Scientist: The target is a dodecin domain-containing protein from the Patescibacteria group: MTIIKIRELIGVSEKSFEDALKNIVEHETGKGKNVTGAKVISQSVSVEDGKVREYKVNAKLAYLWKEE

The starting antibody Fv is: VH: QVQLQQSGPRLVRPSQTLSLTCAISGDSVNKRLLLWSWIRQSPSRGLEWLGRTNYFKGWKNYYAVSVKSRITVNPDTSRNQFTLQLNSVTPEDTALYYCARINAADAGDDGFDYWGQGTLVTVSS VL: QSALTQPASVSGSPGQSITISCTGTSSEIRGYYDFSWYQQHPDKAPKVLLYDVSKRASGVSSRFSGSKSGNTASLTISGLQAEDQADYHCSSDLLKTIWVFGGGTKLTVL

Predicted complex (target, then binder):
Amino acid sequence: MTIIKIRELIGVSEKSFEDALKNIVEHETGKGKNVTGAKVISQSVSVEDGKVREYKVNAKLAYLWKEE
Amino acid sequence: QVQLQQSGPRLVRPSQTLSLTCAISGDSVNKRLLLWSWIRQSPSRGLEWLGRTNYFKGWKNYYAVSVKSRITVNPDTSRNQFTLQLNSVTPEDTALYYCARINAADAGDDGFDYWGQGTLVTVSS
Amino acid sequence: QSALTQPASVSGSPGQSITISCTGTSSEIRGYYDFSWYQQHPDKAPKVLLYDVSKRASGVSSRFSGSKSGNTASLTISGLQAEDQADYHCSSDLLKTIWVFGGGTKLTVL
Repeated sequence: MTIIKIRELIGVSEKSFEDALKNIVEHETGKGKNVTGAKVISQSVSVEDGKVREYKVNAKLAYLWKEE
Repeated sequence: QVQLQQSGPRLVRPSQTLSLTCAISGDSVNKRLLLWSWIRQSPSRGLEWLGRTNYFKGWKNYYAVSVKSRITVNPDTSRNQFTLQLNSVTPEDTALYYCARINAADAGDDGFDYWGQGTLVTVSS
Repeated sequence: QSALTQPASVSGSPGQSITISCTGTSSEIRGYYDFSWYQQHPDKAPKVLLYDVSKRASGVSSRFSGSKSGNTASLTISGLQAEDQADYHCSSDLLKTIWVFGGGTKLTVL
């Protein structure tokens, strides 16, 4: 039986929001998990000394999970 | 049942390479969604993850920033084991070393479920 | 200093419940949603108690439970027994595949 599981994760990057999202997905797929999609919930930045320091993405990841 | 059996020398001189082996029984080192890590424990730093190897469309290796320039974790499917090599050791590398497994088969079950027995490695001249 | 802060020690009497906290800071922890807990008796390897904040590992008593609020995970041991005297470690998986452990908590059963 195949199930779609959803997990909410926060990704960060010093480069961009797109890279922050990529970091979440690659964190999970690098373990071998079958991530099939992601939905961005929100985006934010941290600011230090007048400059953007981190790009943050809050996203829901969808996993294809085979129940055994 | 899954067991992790460690072996390797207990005394290493400064500037040499620390090398440890973790032999696996009851599972396969190249099984999808199994992640194989080295962790060390010392009074000053507590438990410290060093790195891992796992098989997913080829071997993947990930290392802690603190040791990334000196560490290699090598799987060996023919012997069903994985090794730690830590180059250029100093007395600060003295610690109790563990190998450990993560079973990542469930989206939310990432944790170290099996551990080796531990190997105390002293780095001293 | 660890990115996860635990109290250095806690104590309790047999039959009581105790709670051990594990707190991350926003400056050092990003996206922590998976906390795990480990029990370590003297001269033994750690043993996993809980995954994913609250899921008990196979064979772990229902006396062990977990919860999370914000960046703080909690391990609760109910019906405290002498054999629960041990060190307890929390852990979380950082993005970019970096694992972090708390400094550990020594539980004394009086």

All structures and outcomes here are computed predictions, not assay measurements.

Numbering sequentially along the heavy chain (HC) and light chain (LC), what does asparagine in place of LC Tyr33 do?

Colleague: It ranks about the same, so tyrosine stays. In CDR-L1, the ring covers target strand residues Glu8, Leu9 and Ile10. Asparagine keeps only Leu9, suggesting that the broader coverage is dispensable.

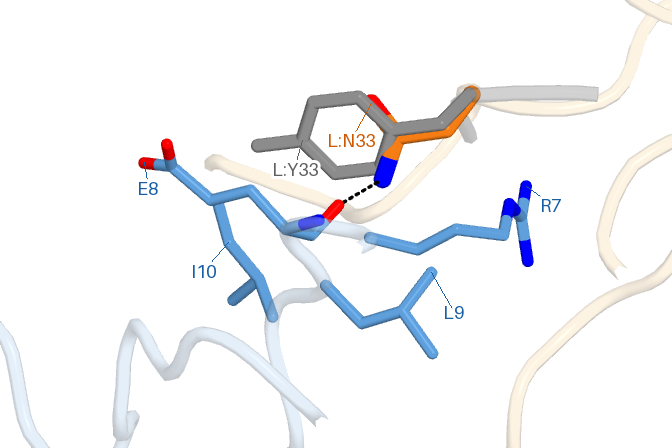
Asparagine (orange) in place of LC Tyr33 (gray), with target Arg7 to Ile10 (blue). Here and below, any dashes link polar atoms that lie close in one sampled model; a bond that most other predictions lack is treated as absent in the text.

Scientist: How about tyrosine in place of HC Phe56 and arginine in place of HC Lys60?

Colleague: The pair ranks better and becomes the current lead. Both sit in CDR-H2. Tyrosine lies against target Thr29 and Gly32 as phenylalanine does, while arginine settles onto target Gly30, which lysine only grazes. A closer fit at this helix end may help, but neither replacement is isolated.

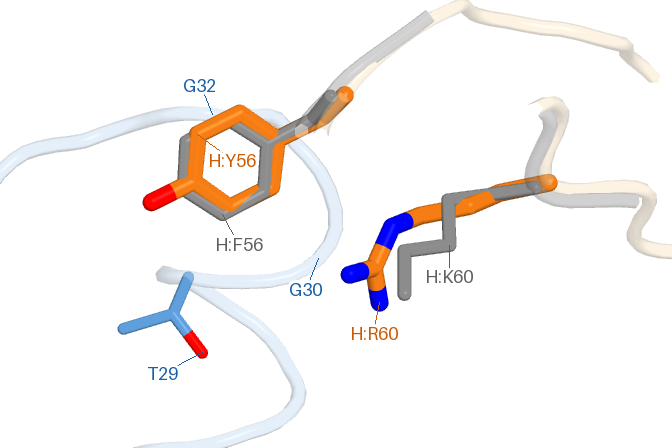
Tyrosine and arginine in place of HC Phe56 and Lys60, with target Thr29, Gly30 and Gly32.

Scientist: And valine in place of HC Arg32, in CDR-H1?

Colleague: The ranking hardly moves, and arginine stays. Valine's side chain cannot make arginine's hydrogen bond to the backbone of target Gly32, so that bond appears to contribute little.

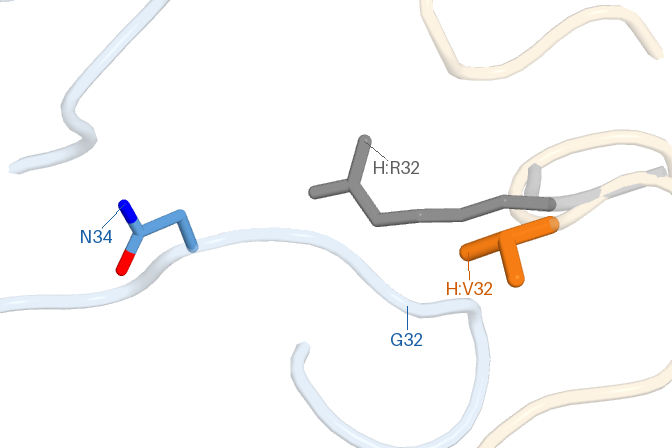
Valine in place of HC Arg32, with target Gly32 and Asn34.

Scientist: What about glycine in place of HC Leu33?

Colleague: It ranks level with the current lead and is not kept. Leucine rests against target loop residues Gly32 and Lys33, whereas glycine only skims the region. HC Ala104 gains a backbone hydrogen bond to target Lys33, while LC Leu95 loses target Gly11 and His27. Gains and losses may cancel.

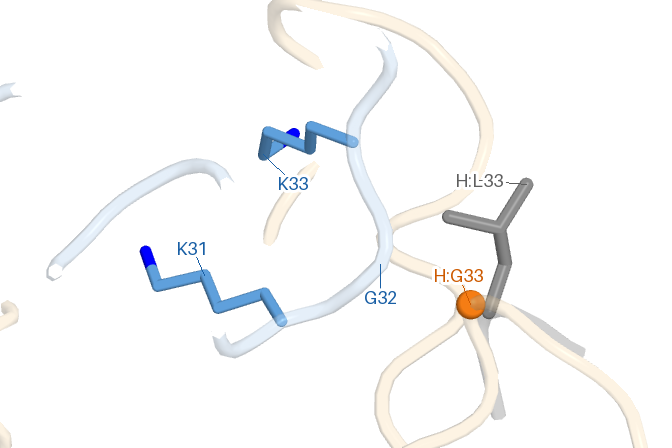
Glycine in place of HC Leu33, with target Lys31, Gly32 and Lys33.

Scientist: What does phenylalanine in place of LC Asp34 do?

Colleague: Little change is predicted, so aspartate remains. Its salt bridge to target Arg7 gives way to ring contacts with target Arg7 and Leu9, and LC Arg30 gains a salt bridge to target Glu54. A negative charge seems optional at this CDR-L1 position.

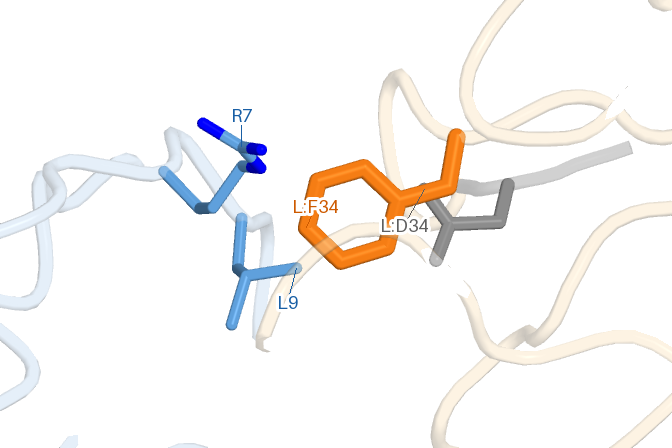
Phenylalanine in place of LC Asp34, with target Arg7 and Leu9.

Scientist: Suppose a variant has phenylalanine in place of HC Ala105, leucine in place of LC Asp34 and tryptophan in place of LC Asp93?

Colleague: That is expected to hurt, and the current lead stands. Leucine loses the salt bridge to target Arg7. Tryptophan, in CDR-L3, still hydrogen-bonds to target His27 and reaches Leu9, but gives up the salt bridge to target Lys31. Phenylalanine, in CDR-H3, adds a backbone hydrogen bond to target Trp65. The lost charge pairs may outweigh these gains.

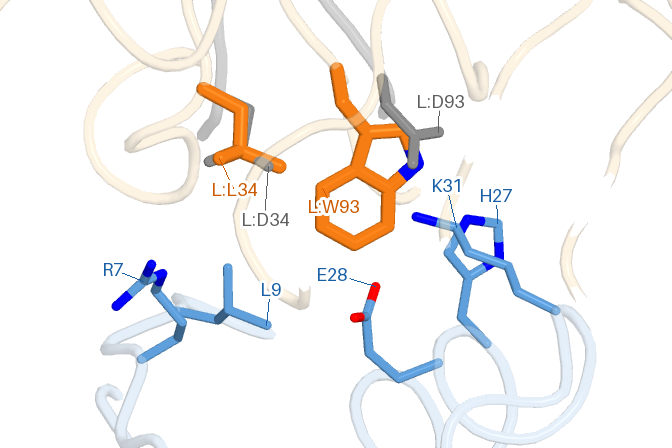
Tryptophan and leucine in place of LC Asp93 and Asp34, with target Arg7, Leu9, His27 and Lys31.

Scientist: And alanine in place of HC Tyr56, tyrosine in place of LC Asp34 and asparagine in place of LC Thr97?

Colleague: Together they are predicted to stabilize the complex, and all carry forward. Tyrosine trades the salt bridge for packing against target Arg7 and a hydrogen bond to target Glu28. Asparagine nestles against target His27 with hydrogen bonds involving both backbones, where threonine has no lasting contact. Alanine surrenders the ring's close fit to target Thr29 and Gly32. The new bonds to the helix may explain the gain, though the credit cannot be divided.

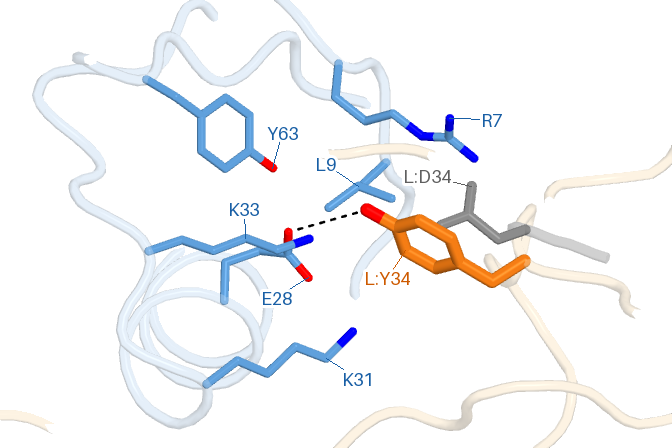
Tyrosine in place of LC Asp34, with target Arg7, Glu28 and their neighbors.

Scientist: What about glutamine in place of HC Arg52, leucine in place of LC Tyr34 and aspartate in place of LC Leu94?

Colleague: This variant ranks worse and is dropped. Glutamine loses arginine's faint contact with target Gly30 and Lys31, while LC position 94 keeps its backbone bond to target His27. Leucine cannot hydrogen-bond to target Glu28 and scarcely reaches Arg7, a plausible source of the decline.

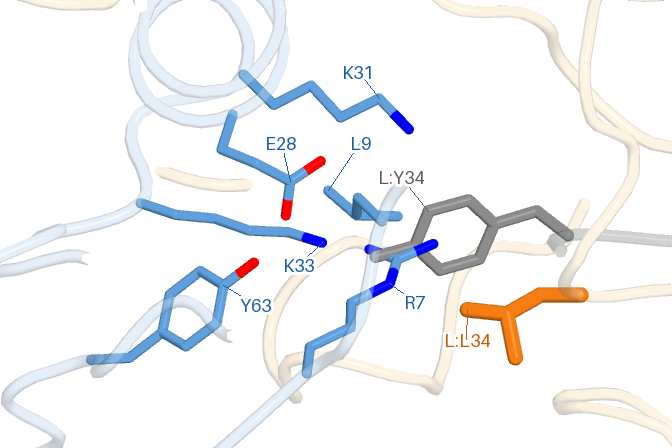
Leucine in place of LC Tyr34, with target Arg7, Glu28 and their neighbors.

Scientist: How do methionine in place of HC Arg60, valine in place of LC Tyr34 and phenylalanine in place of LC Asp93 fare?

Colleague: They are predicted to destabilize the complex, so none stays. Methionine, like arginine, only brushes the target. Valine loses target Arg7 and Glu28, and phenylalanine meets target His27 without aspartate's hydrogen bond or its salt bridge to target Lys31. Nonpolar side chains seem poorly matched to this charged patch.

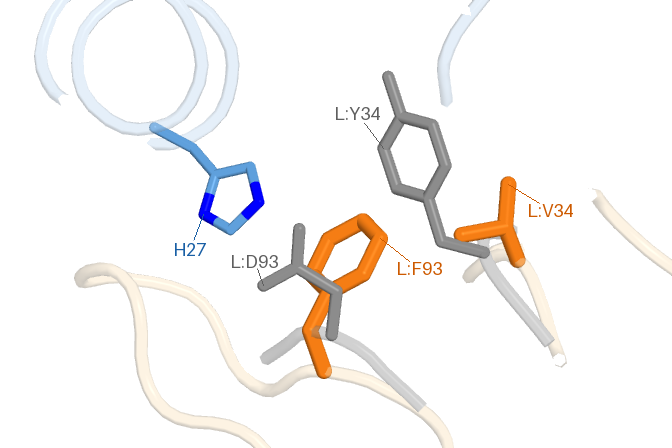
Valine and phenylalanine in place of LC Tyr34 and Asp93, with target His27 and the old binder overlaid on the new pose.

Scientist: And asparagine in place of HC Arg52 with tryptophan in place of HC Asn54?

Colleague: That ranks far worse, leaving the current lead unchanged. Position 52 loses only light contacts, and tryptophan preserves the hydrogen bond to the backbone of target Gly30 while pressing against that residue. The contacts do not explain so large a drop.

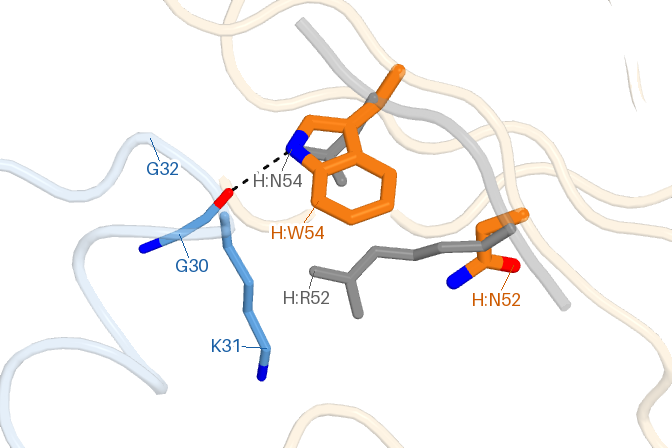
Tryptophan and asparagine in place of HC Asn54 and Arg52, with target Gly30, Lys31 and Gly32.

Scientist: What does valine in place of HC Leu35 do?

Colleague: It is expected to hurt, so leucine stays. This CDR-H1 leucine leans on target Lys31, and valine, one carbon shorter, apparently cannot reach. The bond from LC Tyr34 to target Glu28 also disappears.

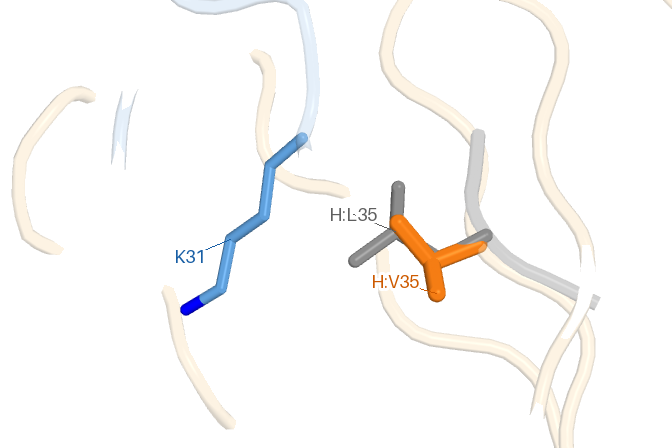
Valine in place of HC Leu35, with target Lys31.

Scientist: How about phenylalanine in place of HC Arg60, with tyrosines in place of LC Arg30 and Gly31?

Colleague: The variant ranks worse and is set aside. Phenylalanine sits more snugly on target Gly30, and LC Tyr31 newly reaches target Ile10, while LC position 30 loses a glancing contact with target Val12. Packing increases, so the contacts offer no clear reason.

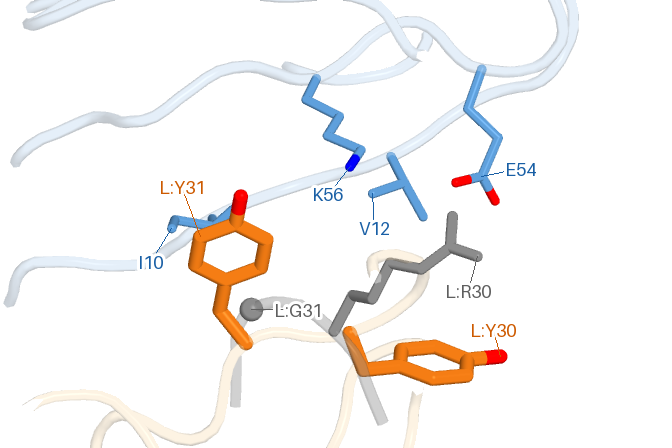
Tyrosines in place of LC Arg30 and Gly31, with target Ile10, Val12, Glu54 and Lys56.

Scientist: And histidine in place of LC Tyr34?

Colleague: It ranks about equally, and tyrosine is retained. Histidine also lies against target Arg7, hydrogen-bonding to it instead of to target Glu28. Either polar ring seems to suit this spot.

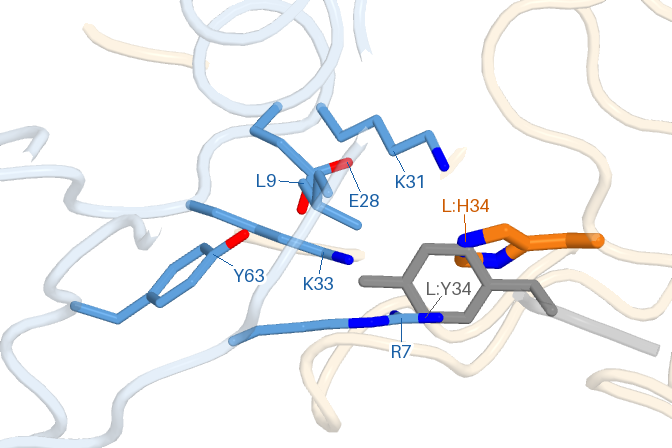
Histidine in place of LC Tyr34, with target Arg7, Glu28 and their neighbors.

Scientist: What does asparagine in place of LC Tyr33 do in the current lead?

Colleague: Here it ranks better and is carried forward. Tyrosine spans target Glu8 to Ile10 and makes a backbone bond to target Arg7. Asparagine keeps target Leu9 and hydrogen-bonds to the backbone of Ile10. HC Arg52 also gains a bond to the backbone of target Gly30, although HC Asp110 loses its salt bridges to target Lys31 and Lys33. The same replacement is neutral in the starting design, where it lacks the Ile10 bond, so its value seems to depend on its surroundings.

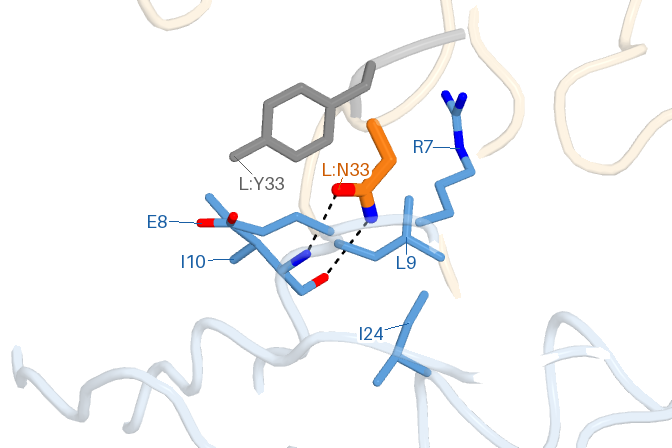
Asparagine in place of LC Tyr33, with target Arg7 to Ile10 and Ile24.

Scientist: And methionine in place of that LC Asn33?

Colleague: It is predicted to destabilize the complex, so asparagine stays. Methionine covers target Glu8 to Ile10 but loses the backbone bond, and LC Tyr34 loses its bond to target Glu28. Hydrogen bonding may matter more here than coverage.

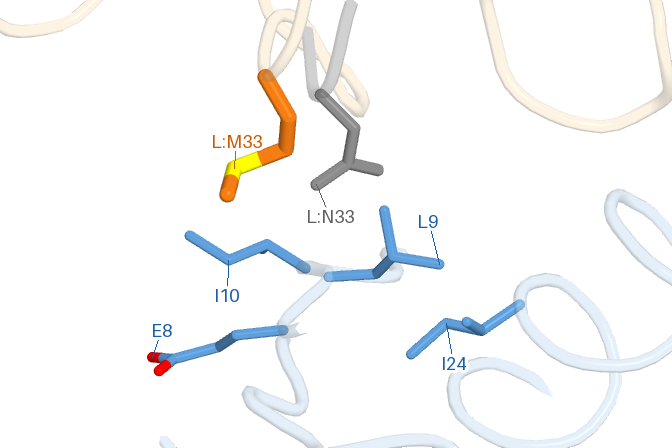
Methionine in place of LC Asn33, with target Glu8, Leu9, Ile10 and Ile24.

Scientist: What about histidine in place of LC Arg30?

Colleague: No real difference is expected, and arginine remains. Both merely graze target Val12, and arginine also skims target Glu54, consistent with a peripheral position.

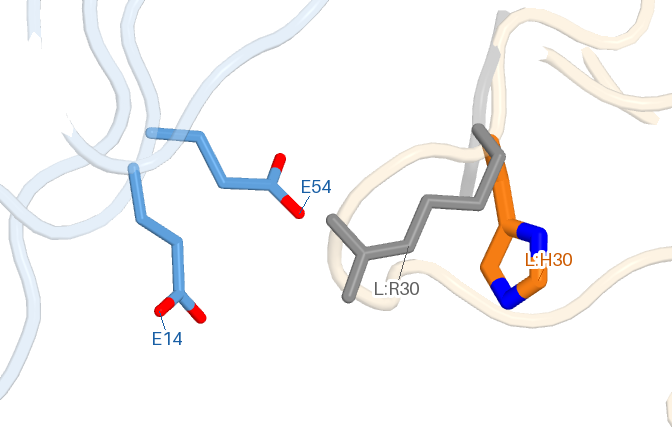
Histidine in place of LC Arg30, with target Glu14 and Glu54.

Scientist: And arginine in place of HC Leu35 with tryptophan in place of HC Asp106?

Colleague: The pair ranks worse and is not adopted. Arginine keeps contact with target Lys31 but brings like charges together. Tryptophan, in CDR-H3, exchanges the salt bridge to target Lys5 for packing against target Lys5 and Trp65. Either replacement could be responsible.

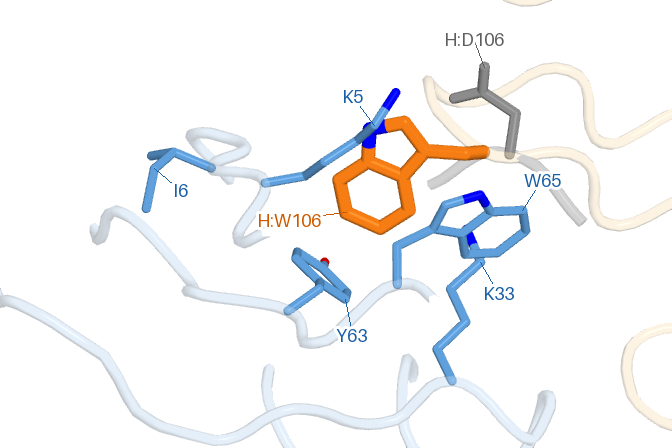
Tryptophan in place of HC Asp106, with target Lys5, Trp65 and their neighbors.

Scientist: Which design ranks best overall?

Colleague: The one with HC Ala56 and Arg60 and LC Asn33, Tyr34 and Asn97. It ranks far better than the start, with a confidently predicted interface: VH: QVQLQQSGPRLVRPSQTLSLTCAISGDSVNKRLLLWSWIRQSPSRGLEWLGRTNYAKGWRNYYAVSVKSRITVNPDTSRNQFTLQLNSVTPEDTALYYCARINAADAGDDGFDYWGQGTLVTVSS VL: QSALTQPASVSGSPGQSITISCTGTSSEIRGYNYFSWYQQHPDKAPKVLLYDVSKRASGVSSRFSGSKSGNTASLTISGLQAEDQADYHCSSDLLKNIWVFGGGTKLTVL

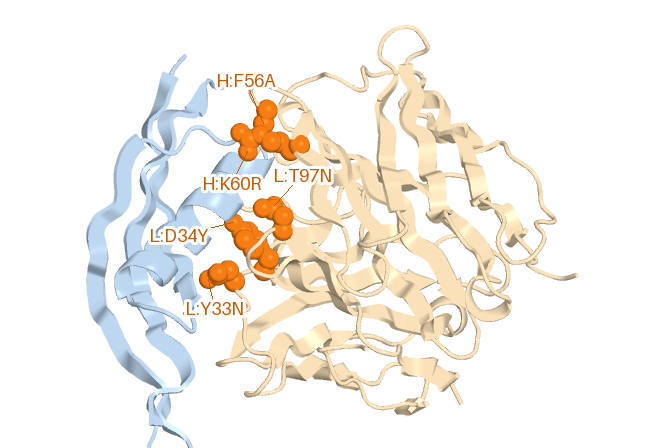
The final complex, with the target pale blue, the binder pale orange and side chains that differ from the start as orange spheres.

Scientist: What does this target want from a binder?

Colleague: The predictions favor polar partners for its helix and strand. That means asparagine at LC 33 for the backbone of target Ile10, and a polar ring at LC 34 near target Arg7 and Glu28. LC Asp93 and Asn97 engage target His27, with LC Leu95 adding nonpolar contact. Target Lys31 pairs with LC Asp93 and rests against HC Leu35, while HC Arg52 and Asn54 bond to the backbone of target Gly30, and HC Asp106 pairs with target Lys5.

Single replacements argue against methionine at LC 33 and valine at HC 35. With less certainty, combined ones argue against aliphatic residues at LC 34, aromatics at LC 93, arginine at HC 35 and tryptophan at HC 54 or 106. Extra packing alone does not reliably improve predicted binding.